# Side-chain replacements in a minibinder for pyridoxal phosphate homeostasis protein

The surface this binder covers on pyridoxal phosphate homeostasis protein consists mostly of loops, with a few helical residues alongside. The 83-residue minibinder meets it through its first, third and fourth helices. All structures and binding effects here are a computer model's plausible guesses, not measurements.

Target sequence: MTSIEHNLQQVRERIAAAAARCGRAPEEITLVAVSKTKPAGAIAEAIAAGQRVFGENYVQEGVEKVAALAAHPDVQWHFIGPLQSNKSRLVAEHFAWCHTVDRLRIAQRLSDQRPAHLPPLNVLIQVNISDEHSKSGIMLEAAGELAQQIAALPHLRLRGLMAIPAPEQDYARQLAVCQQMADAFRALQRDYPAVDTLSLGMSDDMDAAIAAGSTMVRIGTAIFGAREYARPSQQ

Starting binder: GETHEQKTARIINQDALDSLQVLLEDFEELVRAGALAAMGLTPEQQKARFKREAMARLKNDYGDDFLDVDEAEVVRRMDERLR

Here is the predicted structure of the unmutated complex.
């Protein structure tokens, strides 16, 4: 069993345990393996261990990995990082999901640039739930208007919401923030039946996110961080 | 030879610099439209606010992963473009 295969098993067991504690089936939660900065070989090991959903943060790096692993057409690539308008075409052409839509201009460009022969690009609205200055995401109060604008665009499919809350060590405070996102997600679902995805939860707050109702967690170093780096004597 | 880590840092830093170009173009449009002057900001206050906000945005978006962007180079590009 490879180190990555073992790590994936441990992460899936943690997801299942968190789901069980709140009466949810583990199948309700999708694991996004965050592969930013990792070589394509590490991703291939994860694929061999059964992982099919990967998240990439940086447009050029992500596109190179999608191309390098094109022999695996059942892999689902999610773009989960910052997106400026001069990189939107690459995301629209190469990814199945984009979690980081936070303004109409980006949504419009992604829609215009999504090839008609591909399924609509699945998009999540990123919310700045902690209201931190200079952080990505729109204010929660603005999510409804952006959702209405996205829903009118061809070639996109609005699937829900994403957030990256400010670091927090206290479980009850983590849960409170995750509950705000879950409430907003349920409100959005009432207006948009295709909305079925809440991308919320990373290693430090995954249990709270699942308890609040997350459907998708993003885990990186717990999966890929086991490999040793080159050392002077190893080069 | 370039290690995987060195290549990754170079690619991520180039993405950060490409993002700065968009932020600068957007700022220039706001200046041309007079939007910041309508808020009562002098040209020097407009530039200083933009530089602070752009640097914070780049650090937030890229700073966690091998960001090796020379802050002096970022400031130099901003100053050169804003002249």
């Amino acid at each position: 069993m490879t180190s990555i295969e073992h790590n994936l098993q441990q992460v899936r067991e943690r997801i299942a345990a968190a789901a069980a504690r709140c009466g949810r089936a583990p199948e309700e939660i999708t694991l996004v393996a965050v592969s930013k900065t990792k070589p394509a070989g590490a991703i291939a090991e994860a694929i061999a261990a059964g992982q099919r959903v990967f998240g990439e943060n940086y447009v050029q790096e992500g596109v190179e990995k999608v191309a390098a692993l094109a022999a695996h057409p059942d892999v689902q690539w999610h773009f989960i990082g910052p997106l400026q308008s001069n990189k939107s075409r690459l995301v629209a052409e190469h990814f199945a999901w984009c979690h980081t839509v936070d303004r109409l201009r980006i949504a419009q460009r992604l829609s215009d640039q999504r090839p008609a022969h591909l399924p609509p690009l699945n998009v999540l609205i990123q919310v700045n739930i902690s209201d931190e200055h200079s952080k990505s995401g729109i204010m929660l109060e603005a999510a409804g208007e952006l959702a209405q604008q996205i829903a009118a665009l061809p070639h996109l499919r609005l699937r829900g919401l994403m957030a990256i809350p400010a670091p927090e060590q206290d479980y009850a405070r983590q849960l409170a923030v995750c509950q705000q996102m879950a409430d907003a997600f349920r409100a959005l679902q009432r207006d948009y039946p295709a909305v079925d995805t809440l991308s919320l939860g990373m290693s430090d707050d995954m249990d709270a996110a699942i308890a609040a109702g997350s459907t998708m967690v993003r885990i990186g170093t717990a999966i890929f961080g086991a490999r040793e780096y080159a050392r002077p004597s190893q080069q | 030879g370039e290690t995987h880590e060195q290549k990754t840092a170079r690619i991520i830093n180039q993405d950060a610099l490409d993002s700065l170009q968009v932020l600068l173009e957007d700022f220039e449009e706001l200046v041309r439209a007079g939007a910041l002057a309508a808020m009562g900001l002098t040209p020097e206050q407009q530039k200083a606010r933009f530089k602070r906000e752009a640097m914070a945005r780049l650090k937030n978006d890229y700073g966690d992963d091998f960001l090796d962007v020379d802050e002096a180079e970022v400031v130099r590009r901003m100053d050169e473009r804003l002249r």

Each mutant is compared with the parent sequence, meaning the best design up to that point. Position numbers refer to the binder.

## D to A at position 15

Does D to A at position 15, in helix 1, leave predicted binding unchanged? No, it falls sharply, and the parent sequence stays. Aspartate forms a salt bridge with the target's K87 and a hydrogen bond to its V59 backbone. Alanine offers only a backbone hydrogen bond to the target's Q84, and the binder's D18 and V22 also lose contacts. A methyl group probably serves this polar site poorly.

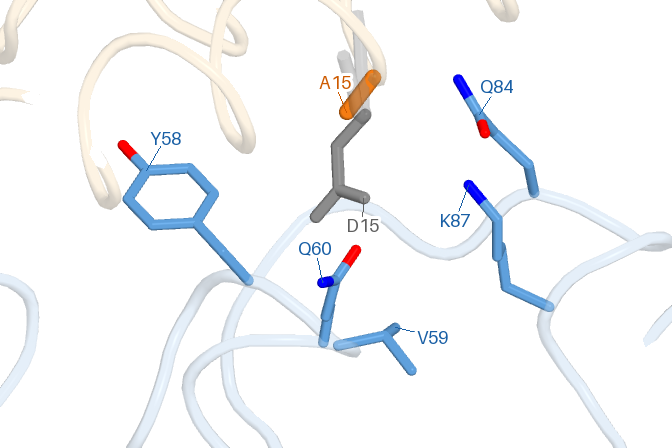
D to A at position 15 near the target's V59, Q84 and K87, with the old side chain gray, the new one orange and target residues blue. Only one of the repeated predictions is pictured each time, with dashes for its possible hydrogen bonds; the text follows the consensus of the predictions, so the two can differ.

## F to K at position 66

Does the mutant with F to K at position 66, in helix 4, gain or lose predicted affinity? It loses a great deal and is dropped. Phenylalanine rests against the target's T37, while lysine finds no lasting partner. The neighboring binder residue D65 also loses its salt bridge to the target's K36, suggesting that the ring helps seat this helix.

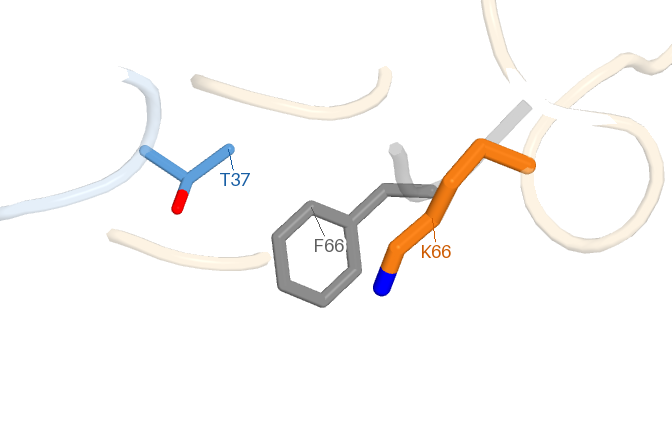
F to K at position 66, with the target's T37.

## V to N at position 22

Does V to N at position 22, in helix 1, reduce predicted affinity? Yes, it seems to decrease, so valine stays. Valine lies against the target's Q84 and N86, whereas asparagine only grazes that loop. The amide apparently gives up packing without gaining a hydrogen bond in return.

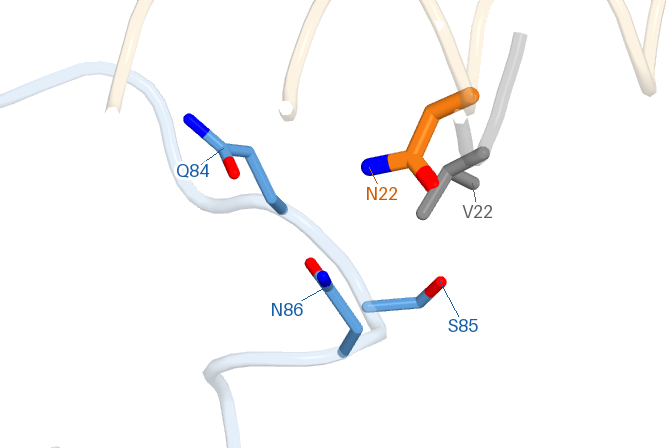
V to N at position 22, beside the target's Q84, S85 and N86.

## I to L at position 12

Is modelled binding the same after I to L at position 12, in helix 1? No, it goes down, and isoleucine is retained. Both isomers touch the target's Y58, but in the mutant the binder's D65 loses its salt bridge to the target's K36. Side-chain shape may matter here, with different branching shifting nearby contacts.

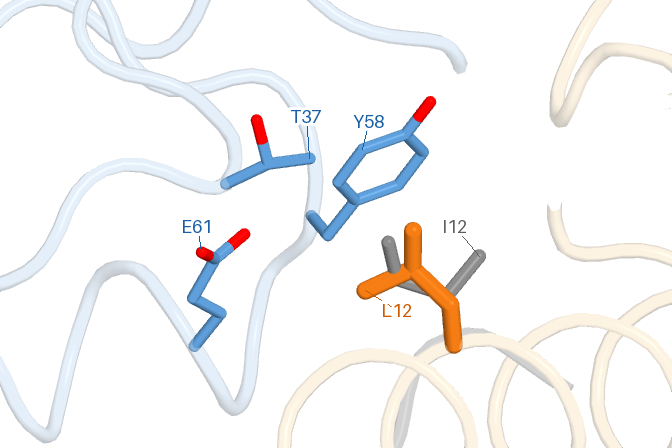
I to L at position 12, among the target's T37, Y58 and E61.

## L to R at position 67

Is the mutant with L to R at position 67, in helix 4, expected to gain or lose affinity? It gains, and becomes the parent sequence. Leucine has no persistent target contact, while arginine reaches the target's Y229. The binder's E5 and S19 pick up packing against the target's E228 and Q84, respectively, although its D18, V22 and D65 shed contacts. With so much shifting, the gain cannot be assigned to any one contact.

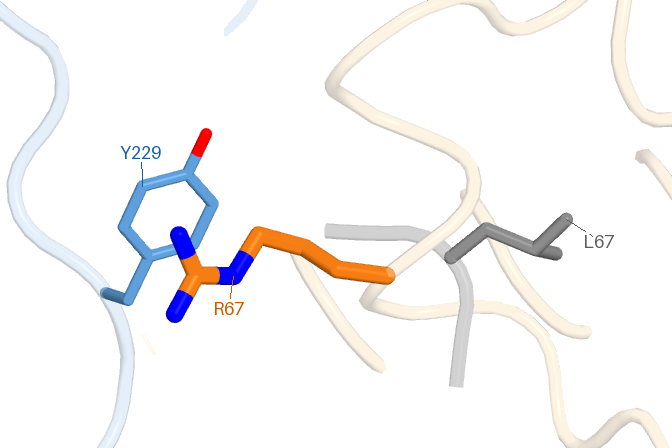
L to R at position 67, with the target's Y229.

## D to V at position 26

Does D to V at position 26, in helix 1, lower predicted affinity? No, it seems steady, and the parent sequence is kept. Aspartate pairs with the target's R105, and valine makes no regular contact. That salt bridge may be worth little, as is common for charge pairs exposed to water.

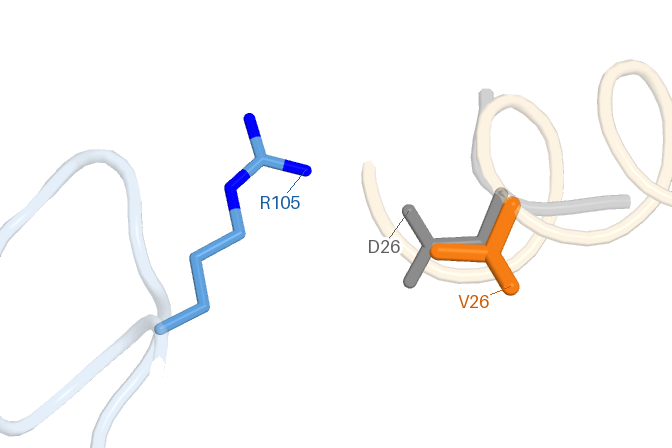
D to V at position 26, with the target's R105.

## D to F at position 18

Does D to F at position 18, in helix 1, leave computed binding unchanged? No, it drops steeply, so aspartate remains. Aspartate lies against the target's K87 and forms a salt bridge with it. Phenylalanine touches the target's N86 instead, and the binder's S19 loses its packing against the target's Q84. A bulky, uncharged ring seems a poor substitute beside this lysine.

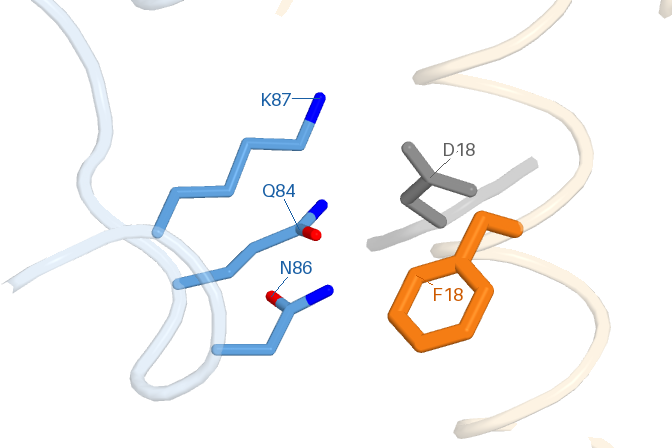
D to F at position 18, near the target's Q84, N86 and K87.

## D to Q at position 68

Does predicted affinity rise or fall with D to Q at position 68, in helix 4? It falls a long way, and the mutant is set aside. Aspartate forms a salt bridge with the target's R227, while neutral glutamine holds no contact. The binder's E5 also leaves the target's E228 and A230. Despite new contacts elsewhere, the loss suggests that this charge pair anchors the binder to the target's C-terminal loop.

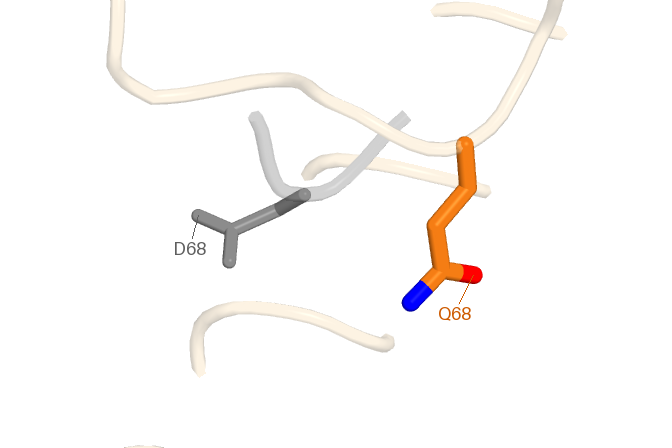
D to Q at position 68, with the old binder laid onto the new pose and no target residue near enough to draw.

## D to S at position 15

Does D to S at position 15 reduce modelled affinity? No, it seems to hold, and the parent sequence continues with aspartate. The salt bridge to the target's K87 disappears, but serine hydrogen-bonds to the target's Q84 through both side chain and backbone. Its hydroxyl may supply something alanine lacks, although that mutant came from an earlier parent sequence.

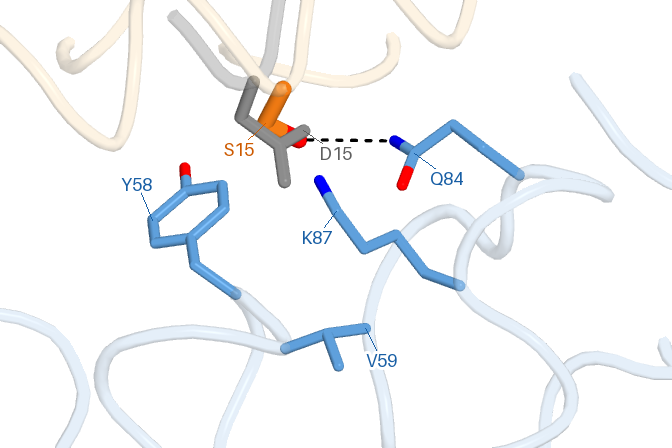
D to S at position 15, near the target's Y58, V59, Q84 and K87.

## I to R at position 11

Does I to R at position 11, in helix 1, leave predicted binding unchanged? Yes, essentially, so isoleucine stays. Packing against the target's Q60 gives way to packing and a salt bridge with its E64, and the binder's E5 gains a salt bridge to the target's R227. The new pairs may merely offset the lost contact and the cost of stripping water from charges.

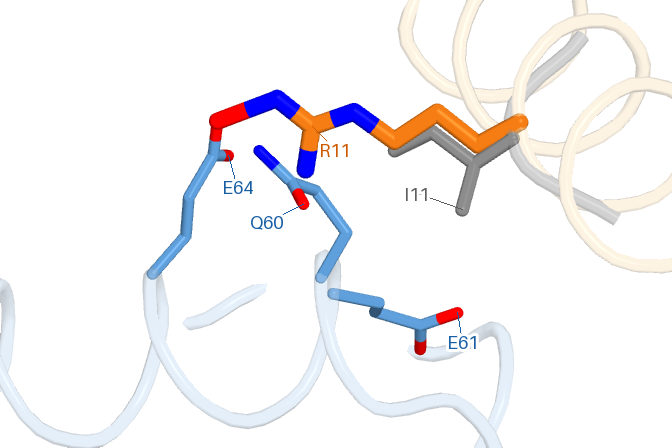
I to R at position 11, with the target's Q60, E61 and E64.

## V to D at position 22

Does the mutant with V to D at position 22 gain or lose computed affinity? It gains, and takes over as the parent sequence. Valine touches the target's N86. Aspartate instead nestles against the target's Q84 and S85, hydrogen-bonds to the backbone and side chain of S85, and forms a salt bridge with R103. Since the similarly sized asparagine fared worse than valine, the negative charge is the likely advantage.

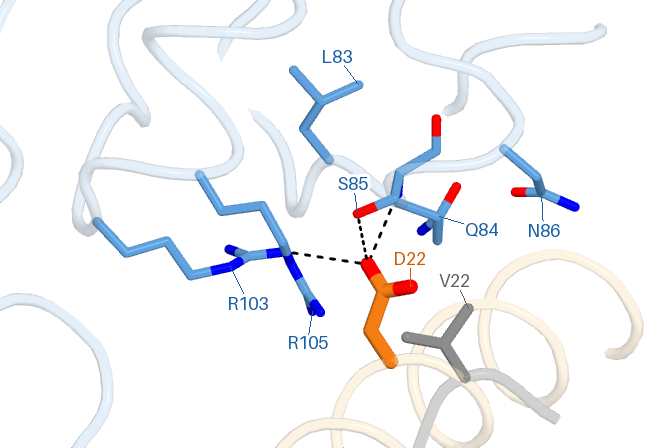
V to D at position 22, with the target's Q84, S85, N86 and R103.

## E to S at position 53

Does E to S at position 53, in helix 3, weaken predicted binding? No, it seems steady, and glutamate is retained. Glutamate only brushes the target's S134, and serine is equally marginal beside its H133. The binder's R57 loses a hydrogen bond to the target's K135 backbone, but this edge of the interface appears forgiving.

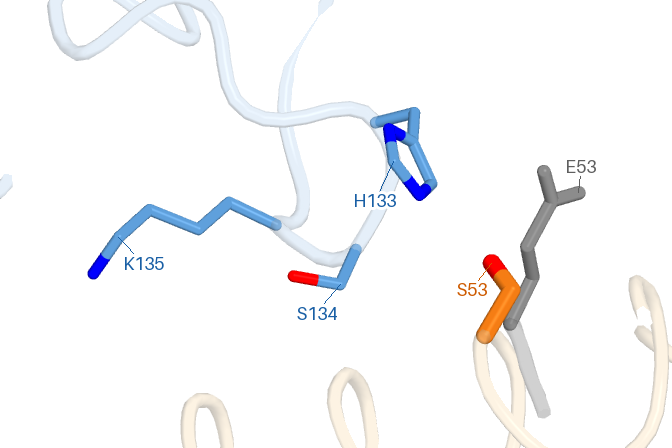
E to S at position 53, near the target's H133, S134 and K135.

## D to N at position 15

Is expected binding unchanged by D to N at position 15? Yes, roughly, and the parent sequence stands. Aspartate here touches the target's Y58, hydrogen-bonds to Q84 and pairs with K87. Asparagine simply packs against Y58 and Q84. As with serine, the charge seems dispensable, but the contacts do not explain why losing the hydrogen bonds costs so little.

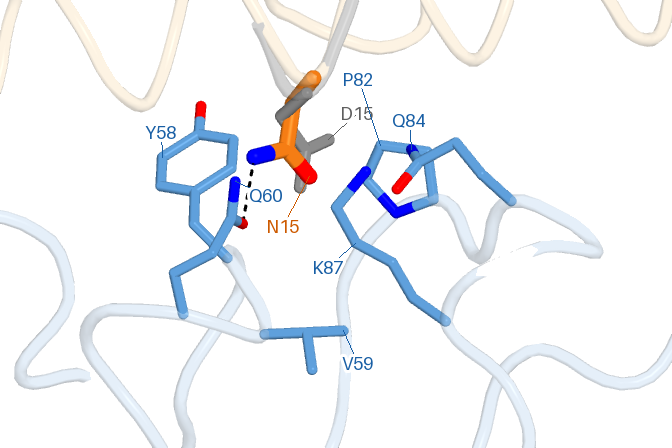
D to N at position 15, among the target's Y58, Q84 and K87.

## D to L at position 61

Does D to L at position 61, in helix 3, raise or lower predicted affinity? Neither; affinity is about conserved, and aspartate stays. A hydrogen bond to the target's S136 is exchanged for packing against its P82, while the binder's R57 moves its backbone partner from the target's K135 to H133. Nonpolar contact with proline plausibly makes up for the lost bond.

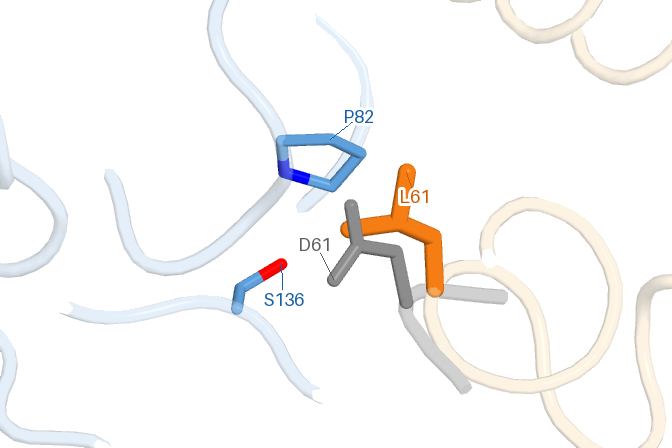
D to L at position 61, with the target's P82 and S136.

## D to E at position 15

Does D to E at position 15 cost any modelled affinity? No, it seems level, so the replacement is not carried forward. The longer glutamate touches the target's Y58, V59, Q84 and K87 and hydrogen-bonds to the V59 and Q60 backbones. It gives up aspartate's salt bridge to K87 and side-chain bond to Q84. The site appears to accept several polar arrangements about equally.

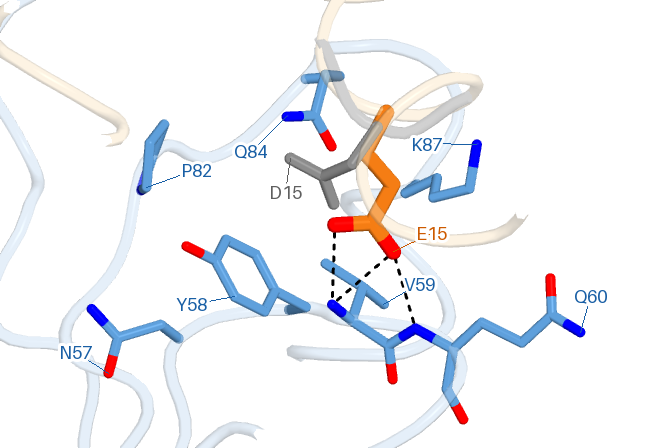
D to E at position 15, with the target's Y58, V59, Q60, Q84 and K87.

## R to M at position 67

Does R to M at position 67 leave predicted binding unchanged? Yes, nearly, and arginine is kept. Methionine loses arginine's contact with the target's Y229, so neither that contact nor the positive charge seems essential. A long, flexible side chain may suit this position better than branched leucine, though the contacts do not show why.

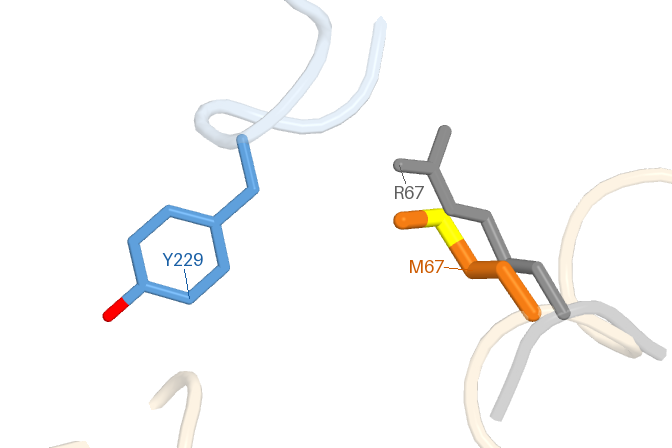
R to M at position 67, with the target's Y229.

## I to W at position 12

Does the mutant with I to W at position 12 gain or lose predicted affinity? It loses heavily and is discarded. Tryptophan keeps isoleucine's contact with the target's Y58, reaches T37 and R227, and hydrogen-bonds to E61. However, the binder's T8, D15 and D22 lose their packing against the target's T37, Y58 and Q84, respectively. The large ring probably crowds a site where even leucine fits less well.

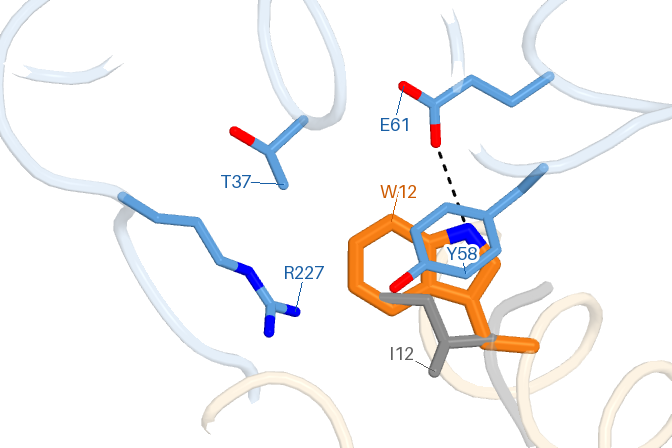
I to W at position 12, among the target's T37, Y58, E61 and R227.

## Q to L at position 14

Does Q to L at position 14, in helix 1, reduce computed affinity? No, it seems steady, and the parent sequence remains. Glutamine only skims the target's K87, and leucine has no stable contact, so the position probably contributes little.

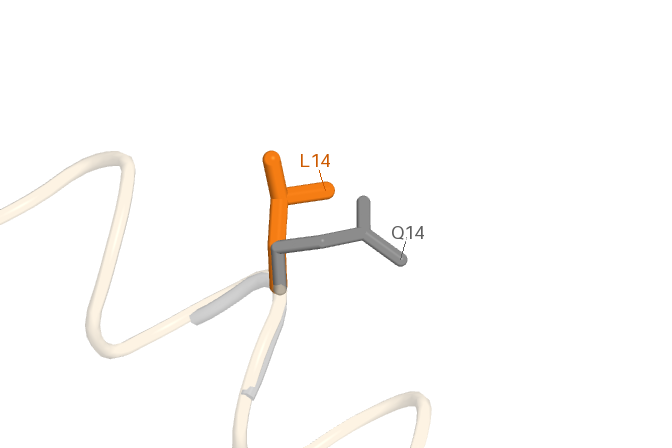
Q to L at position 14, with no target residue close enough to be shown.

## The resulting design

The best design carries L to R at position 67 and V to D at position 22. It is predicted to bind far better than the starting binder, with a confidently modelled interface.

Final binder: GETHEQKTARIINQDALDSLQDLLEDFEELVRAGALAAMGLTPEQQKARFKREAMARLKNDYGDDFRDVDEAEVVRRMDERLR

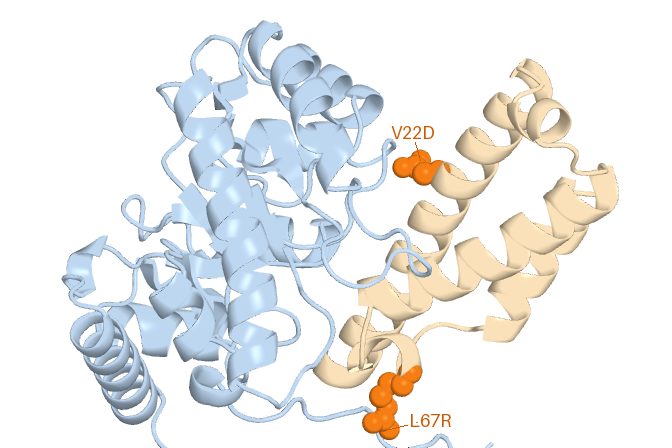
The whole final complex, with the target pale blue, the binder pale orange and the side chains that differ from the start as orange spheres.

## What this target wants from a binder

The predictions favor aspartate at binder positions 18, 22 and 68, facing the target's K87, R103 and R227, respectively. They also favor isoleucine at position 12 against the target's Y58, and phenylalanine over lysine at position 66. Position 15 appears to need a polar side chain, with D, S, N and E all serving. At position 67, arginine does better than leucine, and methionine about matches arginine.

Positions 11, 14, 26, 53 and 61 tolerate the replacements tried. The binder's H4, K7, T8, Y62 and D65 also sit in the modelled interface, but their importance is untested.

The predictions argue against leucine or tryptophan at position 12, alanine at 15, an aromatic ring in place of the charge at 18, and neutral amides at 22 or 68. Extra contacts alone are a poor guide, especially when a larger side chain gains them at its neighbors' expense.